# Nanobody design against a nucleotidyltransferase domain-containing protein from an Anaerolineae bacterium

Target sequence: MADSTPIAMLPLTEELLKEIRKRVVNAFAPERVILFGSYAESRPTADSDLDLLVVTERPVSREERLQRMQGLFRDMPLPIQVITISRQEFEETRDVIGGIAYPAAKYGRVIYEKPF

Starting nanobody, numbered sequentially like the target: QVQLVESGGGSVQAGGSLRLSCAASGNLSGFTKMGWFRQGPGKEREGVASILILDGDTYYTDSVKGRFTISQDNAKNTIYLQMNSLKPEDTAMYFCAGNLPSGRTRSGVGTWAYWGRGTQVTVSS

The predicted pose of the binder on its target:
């Protein structure tokens, strides 16, 4: 078993995070963007994605999300996962253990809020 | 509990300038955003300017772009609103506001968890 790869994790610099935020905001016009998962909890591994919960005013269909995601992060140095959720579902599920929004609301880092 | 205290309001003639300050009793780093709202006589409270605390990005409502500037001084836990080229329609009670990560995701005034008591700005023609 000579194929043990050392853990190599790309640093999430402030500049990289700012660029990711800018692209997500331009693509989705969100009310809030929350970084969650292993990067938000300071425990990423080499296999970790950057996980973003993107809260929008109204629901975004899977087809619409894929269209907006097309090429959005092609040049980024790490995999980025985007989950979209409506404002209503976010507020309904943020305090429910097992709810879709619970991990992001409980353990996430808010990286964007709509300014008004 | 965090408190927000505005200062710097007053009366000025059209074309004049005022600088509002909002001091927070705790660290600004606890907010996701801070901003200024205003409410004129008989009107709903409306957003004026906001700043994302993490990286300092600023946003303005269209009617004040180019005339008003929001800024932060983290050492003093204070945000400012520099208001230039004031117009009579800028007359309003001005409120400082801040939001937290636990704050709700509603549009407008409903998303802001903390509010100051306000400071009056009156612009005479």
């Amino acid at each position: 078993m000579a194929d043990s790869t050392p853990i190599a994790m790309l640093p999430l610099t402030e500049e990289l995070l700012k660029e990711i935020r800018k692209r997500v905001v331009n693509a989705f016009a969100p009310e809030r963007v929350i970084l969650f998962g292993s990067y938000a909890e300071s425990r990423p591994t080499a296999d970790s994605d950057l996980d973003l919960l993107v809260v929008t005013e109204r629901p975004v269909s899977r087809e619409e999300r894929l269209q907006r995601m097309q090429g959005l992060f092609r040049d980024m140095p790490l995999p980025i996962q985007v989950i979209t959720i409506s404002r209503q579902e976010f507020e309904e599920t943020r305090d429910v253990i097992g709810g879709i929004a619970y991990p992001a609301a409980k353990y996430g880092r808010v990286i964007y809020e709509k300014p008004f | 509990q965090v408190q927000l205290v505005e200062s710097g309001g007053g009366s000025v003639q059209a074309g004049g300038s005022l600088r509002l300050s909002c001091a927070a009793s705790g660290n600004l780093s606890g907010f996701t955003k801070m901003g200024w709202f205003r409410q004129g006589p008989g009107k709903e409270r409306e957003g004026v300017a906001s700043i994302l605390i993490l990286d300092g990005d600023t946003y303005y409502t269209d009617s004040v772009k180019g005339r008003f500037t929001i800024s932060q001084d983290n050492a003093k836990n204070t945000i400012y609103l520099q208001m230039n080229s004031l117009k009579p329609e800028d007359t309003a009670m001005y409120f400082c506001a801040g939001n937290l990560p636990s704050g709700r995701t509603r549009s407008g005034v409903g998303t802001w968890a903390y509010w100051g008591r306000g400071t009056q700005v009156t612009v005479s023609s």

Nothing here was measured experimentally: all structures and binding effects were computational predictions.

## 1. Y59W

The binder's CDR2 substitution Y59W ranked lower than the starting design, which remained the reference. Y59 had rested against target P115, whereas the mutant could not be placed reliably on the target. The larger indole ring may have been hard to accommodate, but that is uncertain without a dependable model.

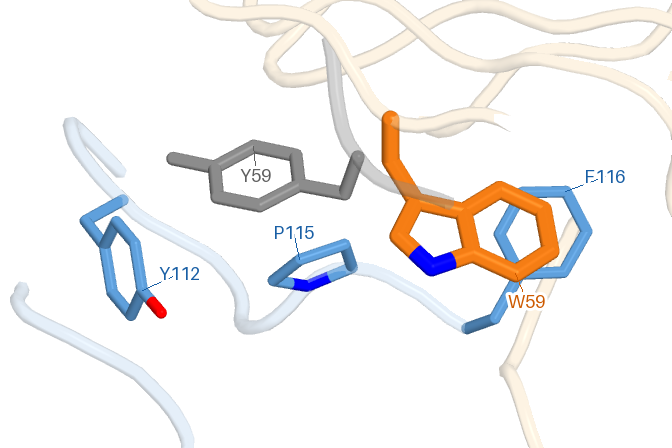
Y59W near target Y112, P115 and F116, with the old side chain gray, the new one orange and target residues blue. These views use one predicted model apiece and draw its polar contacts as dashes; the text goes by what most predictions agree on, which may be fewer bonds.

## 2. S50W

S50W, also in CDR2, was predicted to weaken binding and was dropped. The small serine had hydrogen-bonded to the backbone of target P115 and touched F116. The mutant's binding mode was unresolved, so crowding of the target's C-terminal loop by tryptophan was only a possible explanation.

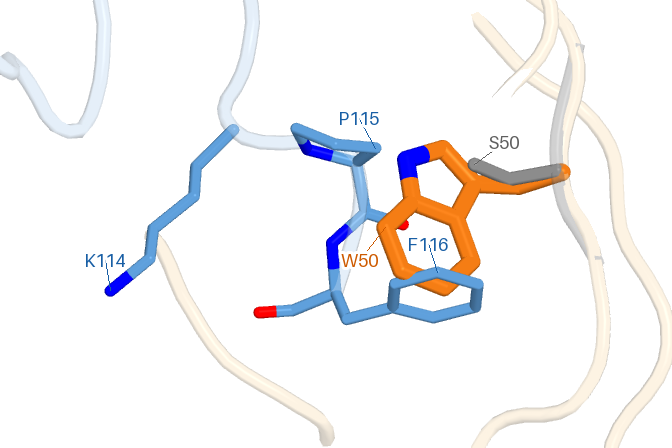
S50W beside target K114, P115 and F116, with the mutant laid onto the earlier design's pose.

## 3. P101A and V109I

With P101A and V109I in CDR3, the nanobody was predicted to bind much more tightly, and this mutant became the reference. Binder P101 had made a backbone hydrogen bond to target R32. In a shifted pose, A101 touched target R109 and paired its backbone with that of V110. Unlike proline, alanine has a backbone NH available for such pairing.

Binder V109 had lacked a stable contact, but I109 nestled among target E31, R32, V55, R87 and F90, and its backbone bonded to E91. Elsewhere, binder G103 lost its bonds to target R32 and R94 and binder T105 left R32, while binder S107 gained a backbone bond to it. Both the backbone pairing and the new packing plausibly helped, and their shares could not be separated.

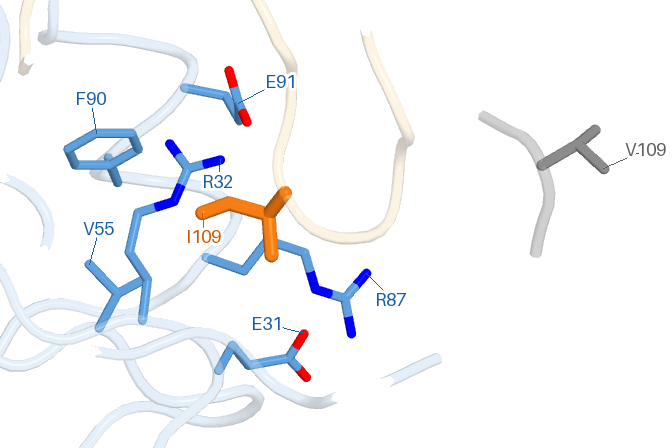
V109I among target E31, R32, V55, R87, F90 and E91, with the old binder laid onto the new pose.

## 4. L52M

L52M in CDR2 left predicted binding essentially unchanged and was not kept. Leucine had touched target Y112 and P115, while methionine reached only Y112. A flexible hydrophobic side chain of similar size apparently served about as well.

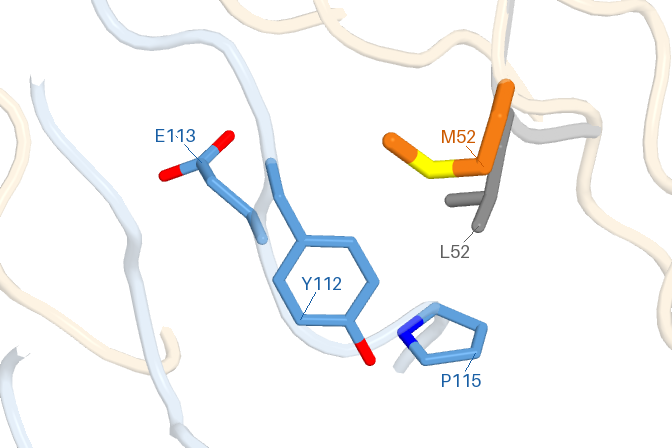
L52M beside target Y112, E113 and P115.

## 5. G103Y and I109Y

The CDR3 mutant carrying G103Y and I109Y underperformed badly in silico, so the reference stayed. Binder G103 had shared a backbone hydrogen bond with target G108, whereas Y103 leaned against A105. Binder Y109 only grazed target R87, giving up isoleucine's other contacts and its bond to E91, and binder S107 lost its bond to target R32. Tyrosine may have been too large for the isoleucine site, although G103Y could also have contributed.

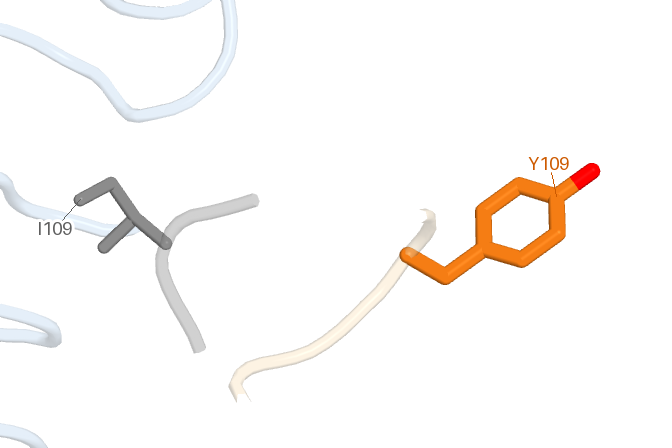
I109Y, with the old binder laid onto the new pose.

## 6. T32W

T32W in CDR1 ranked far lower than the reference and was discarded. Tryptophan kept threonine's contacts with target V110 and E113 but lost its hydrogen bond to E113, and the pose moved. Binder K33 gained a salt bridge to E113 while losing its bond to the target K114 backbone. Binder L52 left target Y112, and binder T105 found target A105 and V110. The bulky ring probably pushed the nanobody out of its close fit against this strand.

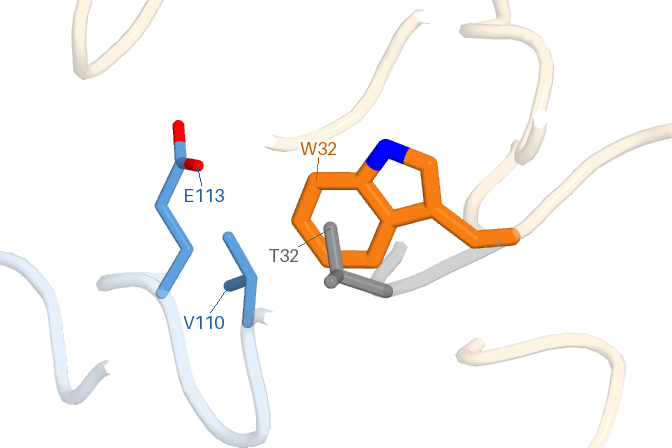
T32W against target V110 and E113.

## 7. T32Y and W112M

Combining T32Y in CDR1 with W112M in CDR3 was predicted to weaken binding greatly, and neither was kept. Binder T32 had engaged target V110 and E113, while binder W112 had only brushed P115 and F116. No trustworthy complex emerged for the mutant. The result was consistent with little room for an aromatic ring at binder position 32, but W112M was not tested alone.

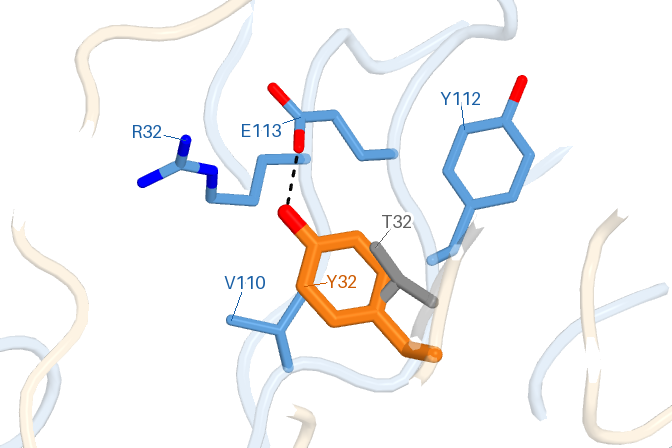
T32Y near target R32, V110, Y112 and E113.

## 8. K33R

The CDR1 mutant K33R outperformed the reference in silico and replaced it. Lysine had lain against target E113 and P115 and hydrogen-bonded to the K114 backbone. Arginine retained these contacts, also touched K114 and added a bond to the E113 backbone. Its guanidinium group offers several hydrogen-bond donors, which likely suited the exposed carbonyls there. Binder T32 and N99 lost their bonds to E113, but T32 now bonded to the target V110 backbone and met I111 and Y112.

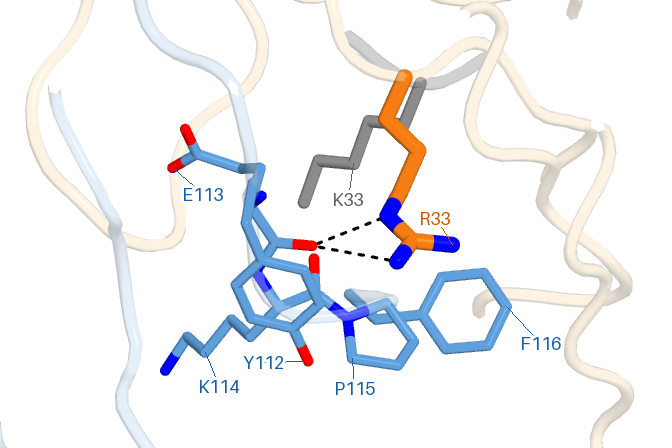
R33 and the lysine it replaced alongside target Y112, E113, K114, P115 and F116.

## 9. R106Q

R106Q in CDR3 ranked about level with the reference and was not adopted here. Binder R106 had hydrogen-bonded to the backbones of target A105 and G108, touched V110 and bonded to R94 through its own backbone. Glutamine kept all but the G108 bond, added bonds to target R32 and the A104 backbone, and settled against A105. Meanwhile, binder G103 regained its bond to target G108, binder T32 left target I111 and binder W112 left target F116. Gains and losses seemed to balance, suggesting that the positive charge was dispensable.

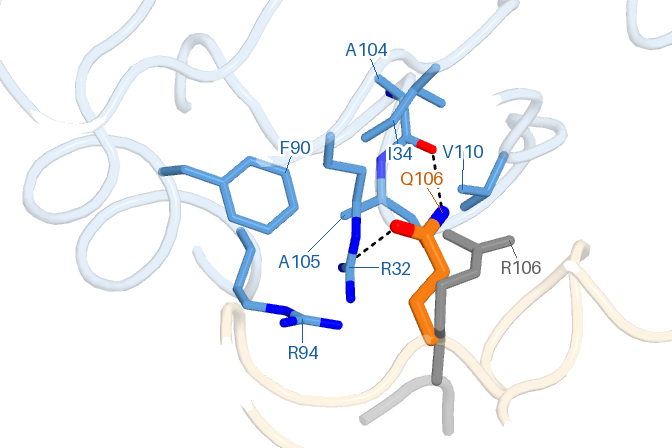
R106Q among target R32, I34, F90, R94, A104, A105 and V110.

## 10. L52F and S107T

L52F in CDR2 together with S107T in CDR3 gave a mutant predicted to bind far more weakly, which was set aside. Binder L52 had touched target R21 and Y112, but phenylalanine kept only Y112. The backbone bond from binder position 107 switched from target R32 to R94. Binder T32 lost its V110 backbone bond and its contacts with I111 and Y112, and both it and binder N99 bonded to target E113 again. Added bulk at either site could have disturbed the fit along that strand.

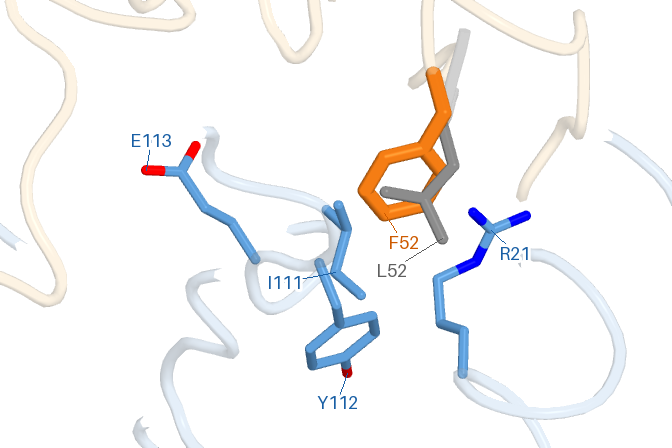
L52F near target R21, I111, Y112 and E113.

## 11. A101R and I109L

The CDR3 pair A101R and I109L ranked much lower, leaving the reference in place. Binder R101 preserved the backbone pairing with target V110 but brought a positive charge close to target R109. Binder L109 kept most of isoleucine's contacts, losing target E31. The pose shifted, and binder T32 lost its backbone bond to V110 and its contacts with I111 and Y112, despite new bonds from binder T32, R33 and N99 to target E113. Charge repulsion, arginine's size and leucine's different branching were all possible causes.

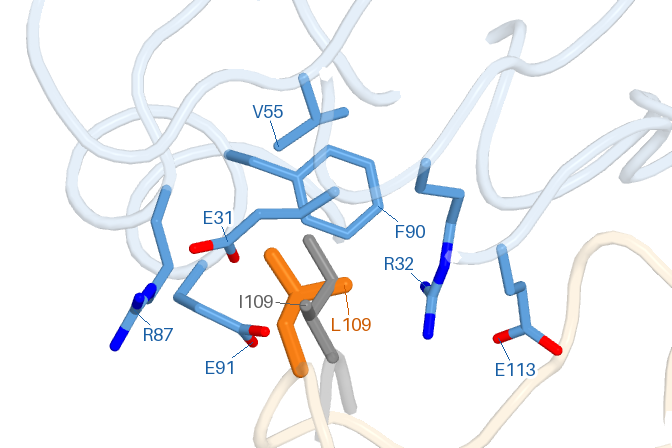
I109L with target E31, R32, V55, R87, F90, E91 and E113.

## 12. T32V and R106Q

T32V in CDR1, paired with R106Q in CDR3, was predicted to strengthen binding, and both entered the reference. Valine lost threonine's hydrogen bond to the target V110 backbone but still lay along V110, I111, Y112 and E113. Binder Q106 again traded the target G108 bond for bonds to R32 and the A104 backbone. Binder R33 formed a salt bridge with target E113 and a bond to the P115 backbone, giving up its E113 backbone bond and some packing, while binder N99 bonded to E113.

Because R106Q alone had made little difference, the gain pointed to T32V, at least alongside glutamine. Valine is close to threonine in shape, and its nonpolar surface probably suited this partly hydrophobic strand without crowding it.

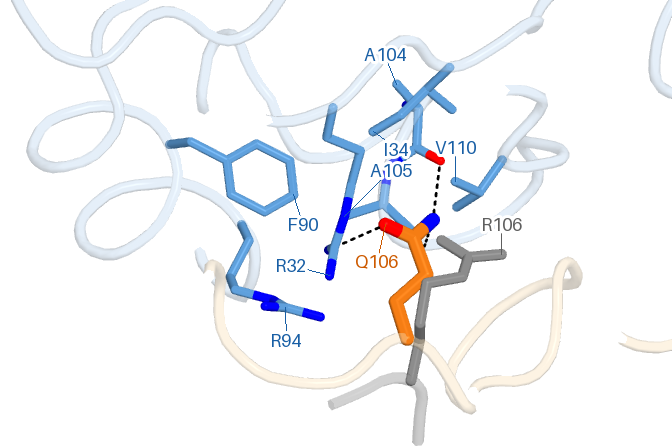
R106Q surrounded by target R32, I34, F90, R94, A104, A105 and V110.

## 13. G103P

G103P in CDR3 ranked higher and was carried forward. Glycine's backbone bond to target G108 gave way to contacts between the proline ring and target Y107 and R109. Binder Q106 also settled against target R32 and I34, and binder S50 against P115, although binder R33 lost its P115 bond. Proline may have both supplied a compact packing surface and stiffened the loop in a useful shape.

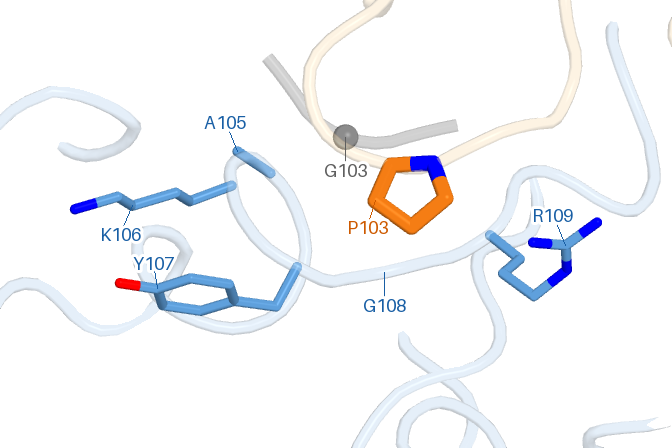
G103P beside target A105, K106, Y107, G108 and R109.

## 14. A101L

A101L in CDR3 was predicted to weaken binding sharply and was rejected. Leucine kept alanine's backbone pairing with target V110 and added a contact with target R109. However, binder P103 lost that same arginine, binder Q106 no longer lay against target R32, and binder D55 stopped touching target K18. Binder S107 gained a bond to target R32. The larger side chain seemed to displace its neighbors, suggesting that size mattered here even without a charge.

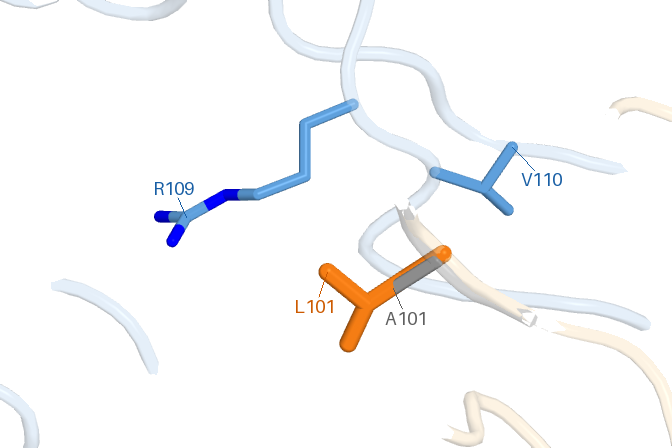
A101L against target R109 and V110.

## 15. Y59A and I109F

With Y59A in CDR2 and I109F in CDR3, the mutant fell far below the reference in silico and was not retained. Binder A59 still touched target P115, though with much less side chain to offer. Binder F109 met the same target residues as isoleucine but lost the backbone bond to E91. Binder P103 left target Y107 and R109, and binder R104 lost its backbone pairing with target K106, while binder S29, L54 and A101 gained contacts. The phenyl ring may have distorted CDR3, though removing the tyrosine could also have been costly.

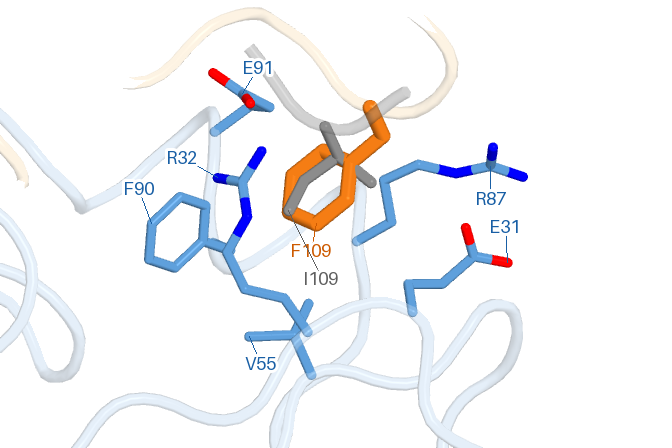
I109F among target E31, R32, V55, R87, F90 and E91.

## 16. L52I and L54G

The CDR2 mutant with L52I and L54G was predicted to bind much more weakly, so the reference held. Binder I52 maintained leucine's contact with target Y112, but glycine had no side chain to replace L54 against target R21. Binder S50 no longer lay against target P115, and the bonds from binder R104 to target K106 and from binder Q106 to target R32 disappeared. Binder F37 and W112 gained contact with target F116. Lost packing and a looser CDR2 were plausible causes, but neither substitution was isolated.

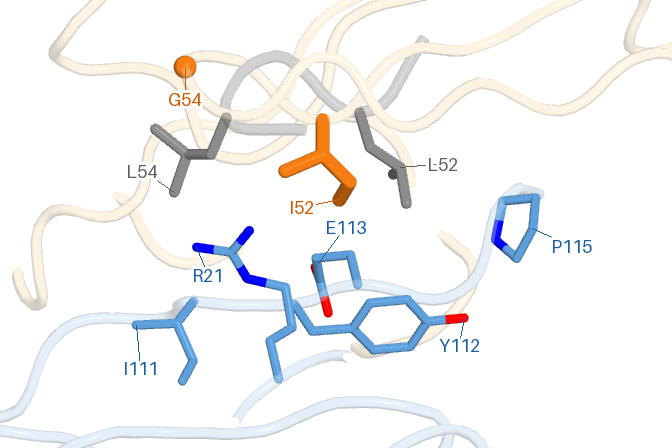
L52I and L54G near target R21, I111, Y112, E113 and P115.

## 17. S50D and S102G

S50D in CDR2 with S102G in CDR3 underperformed by a wide margin in silico and was not kept. Aspartate still touched target P115 and F116, but the hydrogen bond moved from the P115 backbone to that of F116. Binder S102 had skimmed target G108 and R109, and glycine skimmed only G108. Binder R33 exchanged its salt bridge to target E113 and its K114 bond for other contacts along that stretch, and binder V32 left target I111. The new negative charge may have diverted R33, or glycine may have loosened CDR3; the contacts did not settle which.

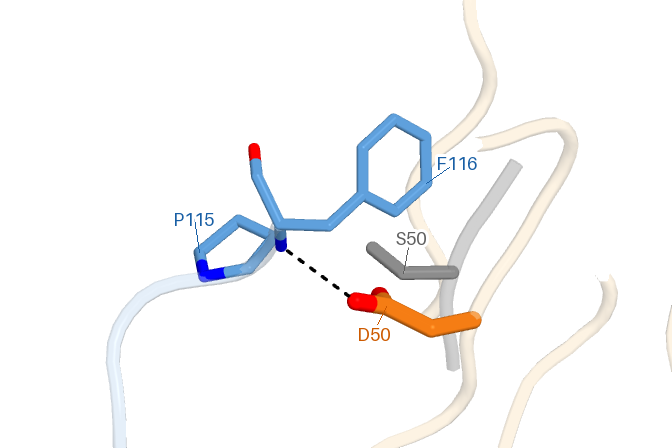
S50D beside target P115 and F116.

## The resulting design

The best design was mutant 13, which carried T32V, K33R, P101A, G103P, R106Q and V109I. It ranked far higher than the starting nanobody, and its interface was modelled with confidence.

Final sequence: QVQLVESGGGSVQAGGSLRLSCAASGNLSGFVRMGWFRQGPGKEREGVASILILDGDTYYTDSVKGRFTISQDNAKNTIYLQMNSLKPEDTAMYFCAGNLASPRTQSGIGTWAYWGRGTQVTVSS

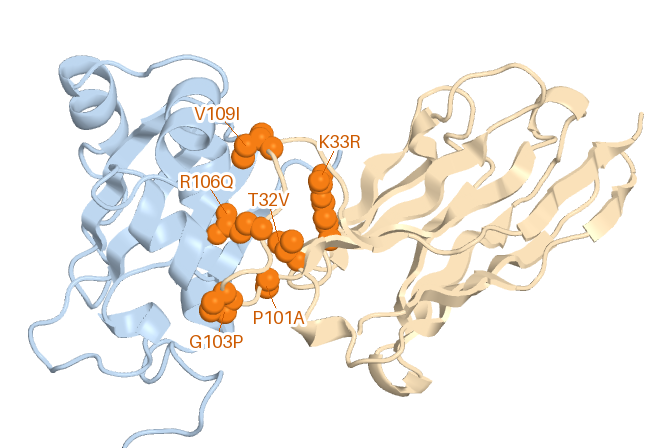
The final complex, with the target pale blue, the binder pale orange and side chains that differ from the start as orange spheres.

## What the predictions favor

Along the target's V110 to E113 strand, the predictions favored a compact nonpolar residue at binder position 32 and arginine at 33, which reached E113 and the K114 backbone with binder N99 also bonding to E113. In CDR2, they supported keeping the small, neutral S50 and the existing Y59 by target P115, an aliphatic residue or methionine at 52 against target Y112, and L54 and D55 near target R21.

In CDR3, the preferred arrangement was a small residue at binder position 101 for backbone pairing with target V110, proline at 103 against target Y107 and R109, and a hydrogen-bonding side chain at 106, where glutamine and arginine performed similarly. Isoleucine at binder position 109 filled the site formed by target E31, R32, V55, R87 and F90, although every substitution there came with a second change.

The predictions argued against tryptophan at binder positions 32, 50 and 59 and against larger side chains at 101. With less certainty, they also disfavored aromatic rings at binder position 109, a negative charge at 50 and removal of the side chain at 54.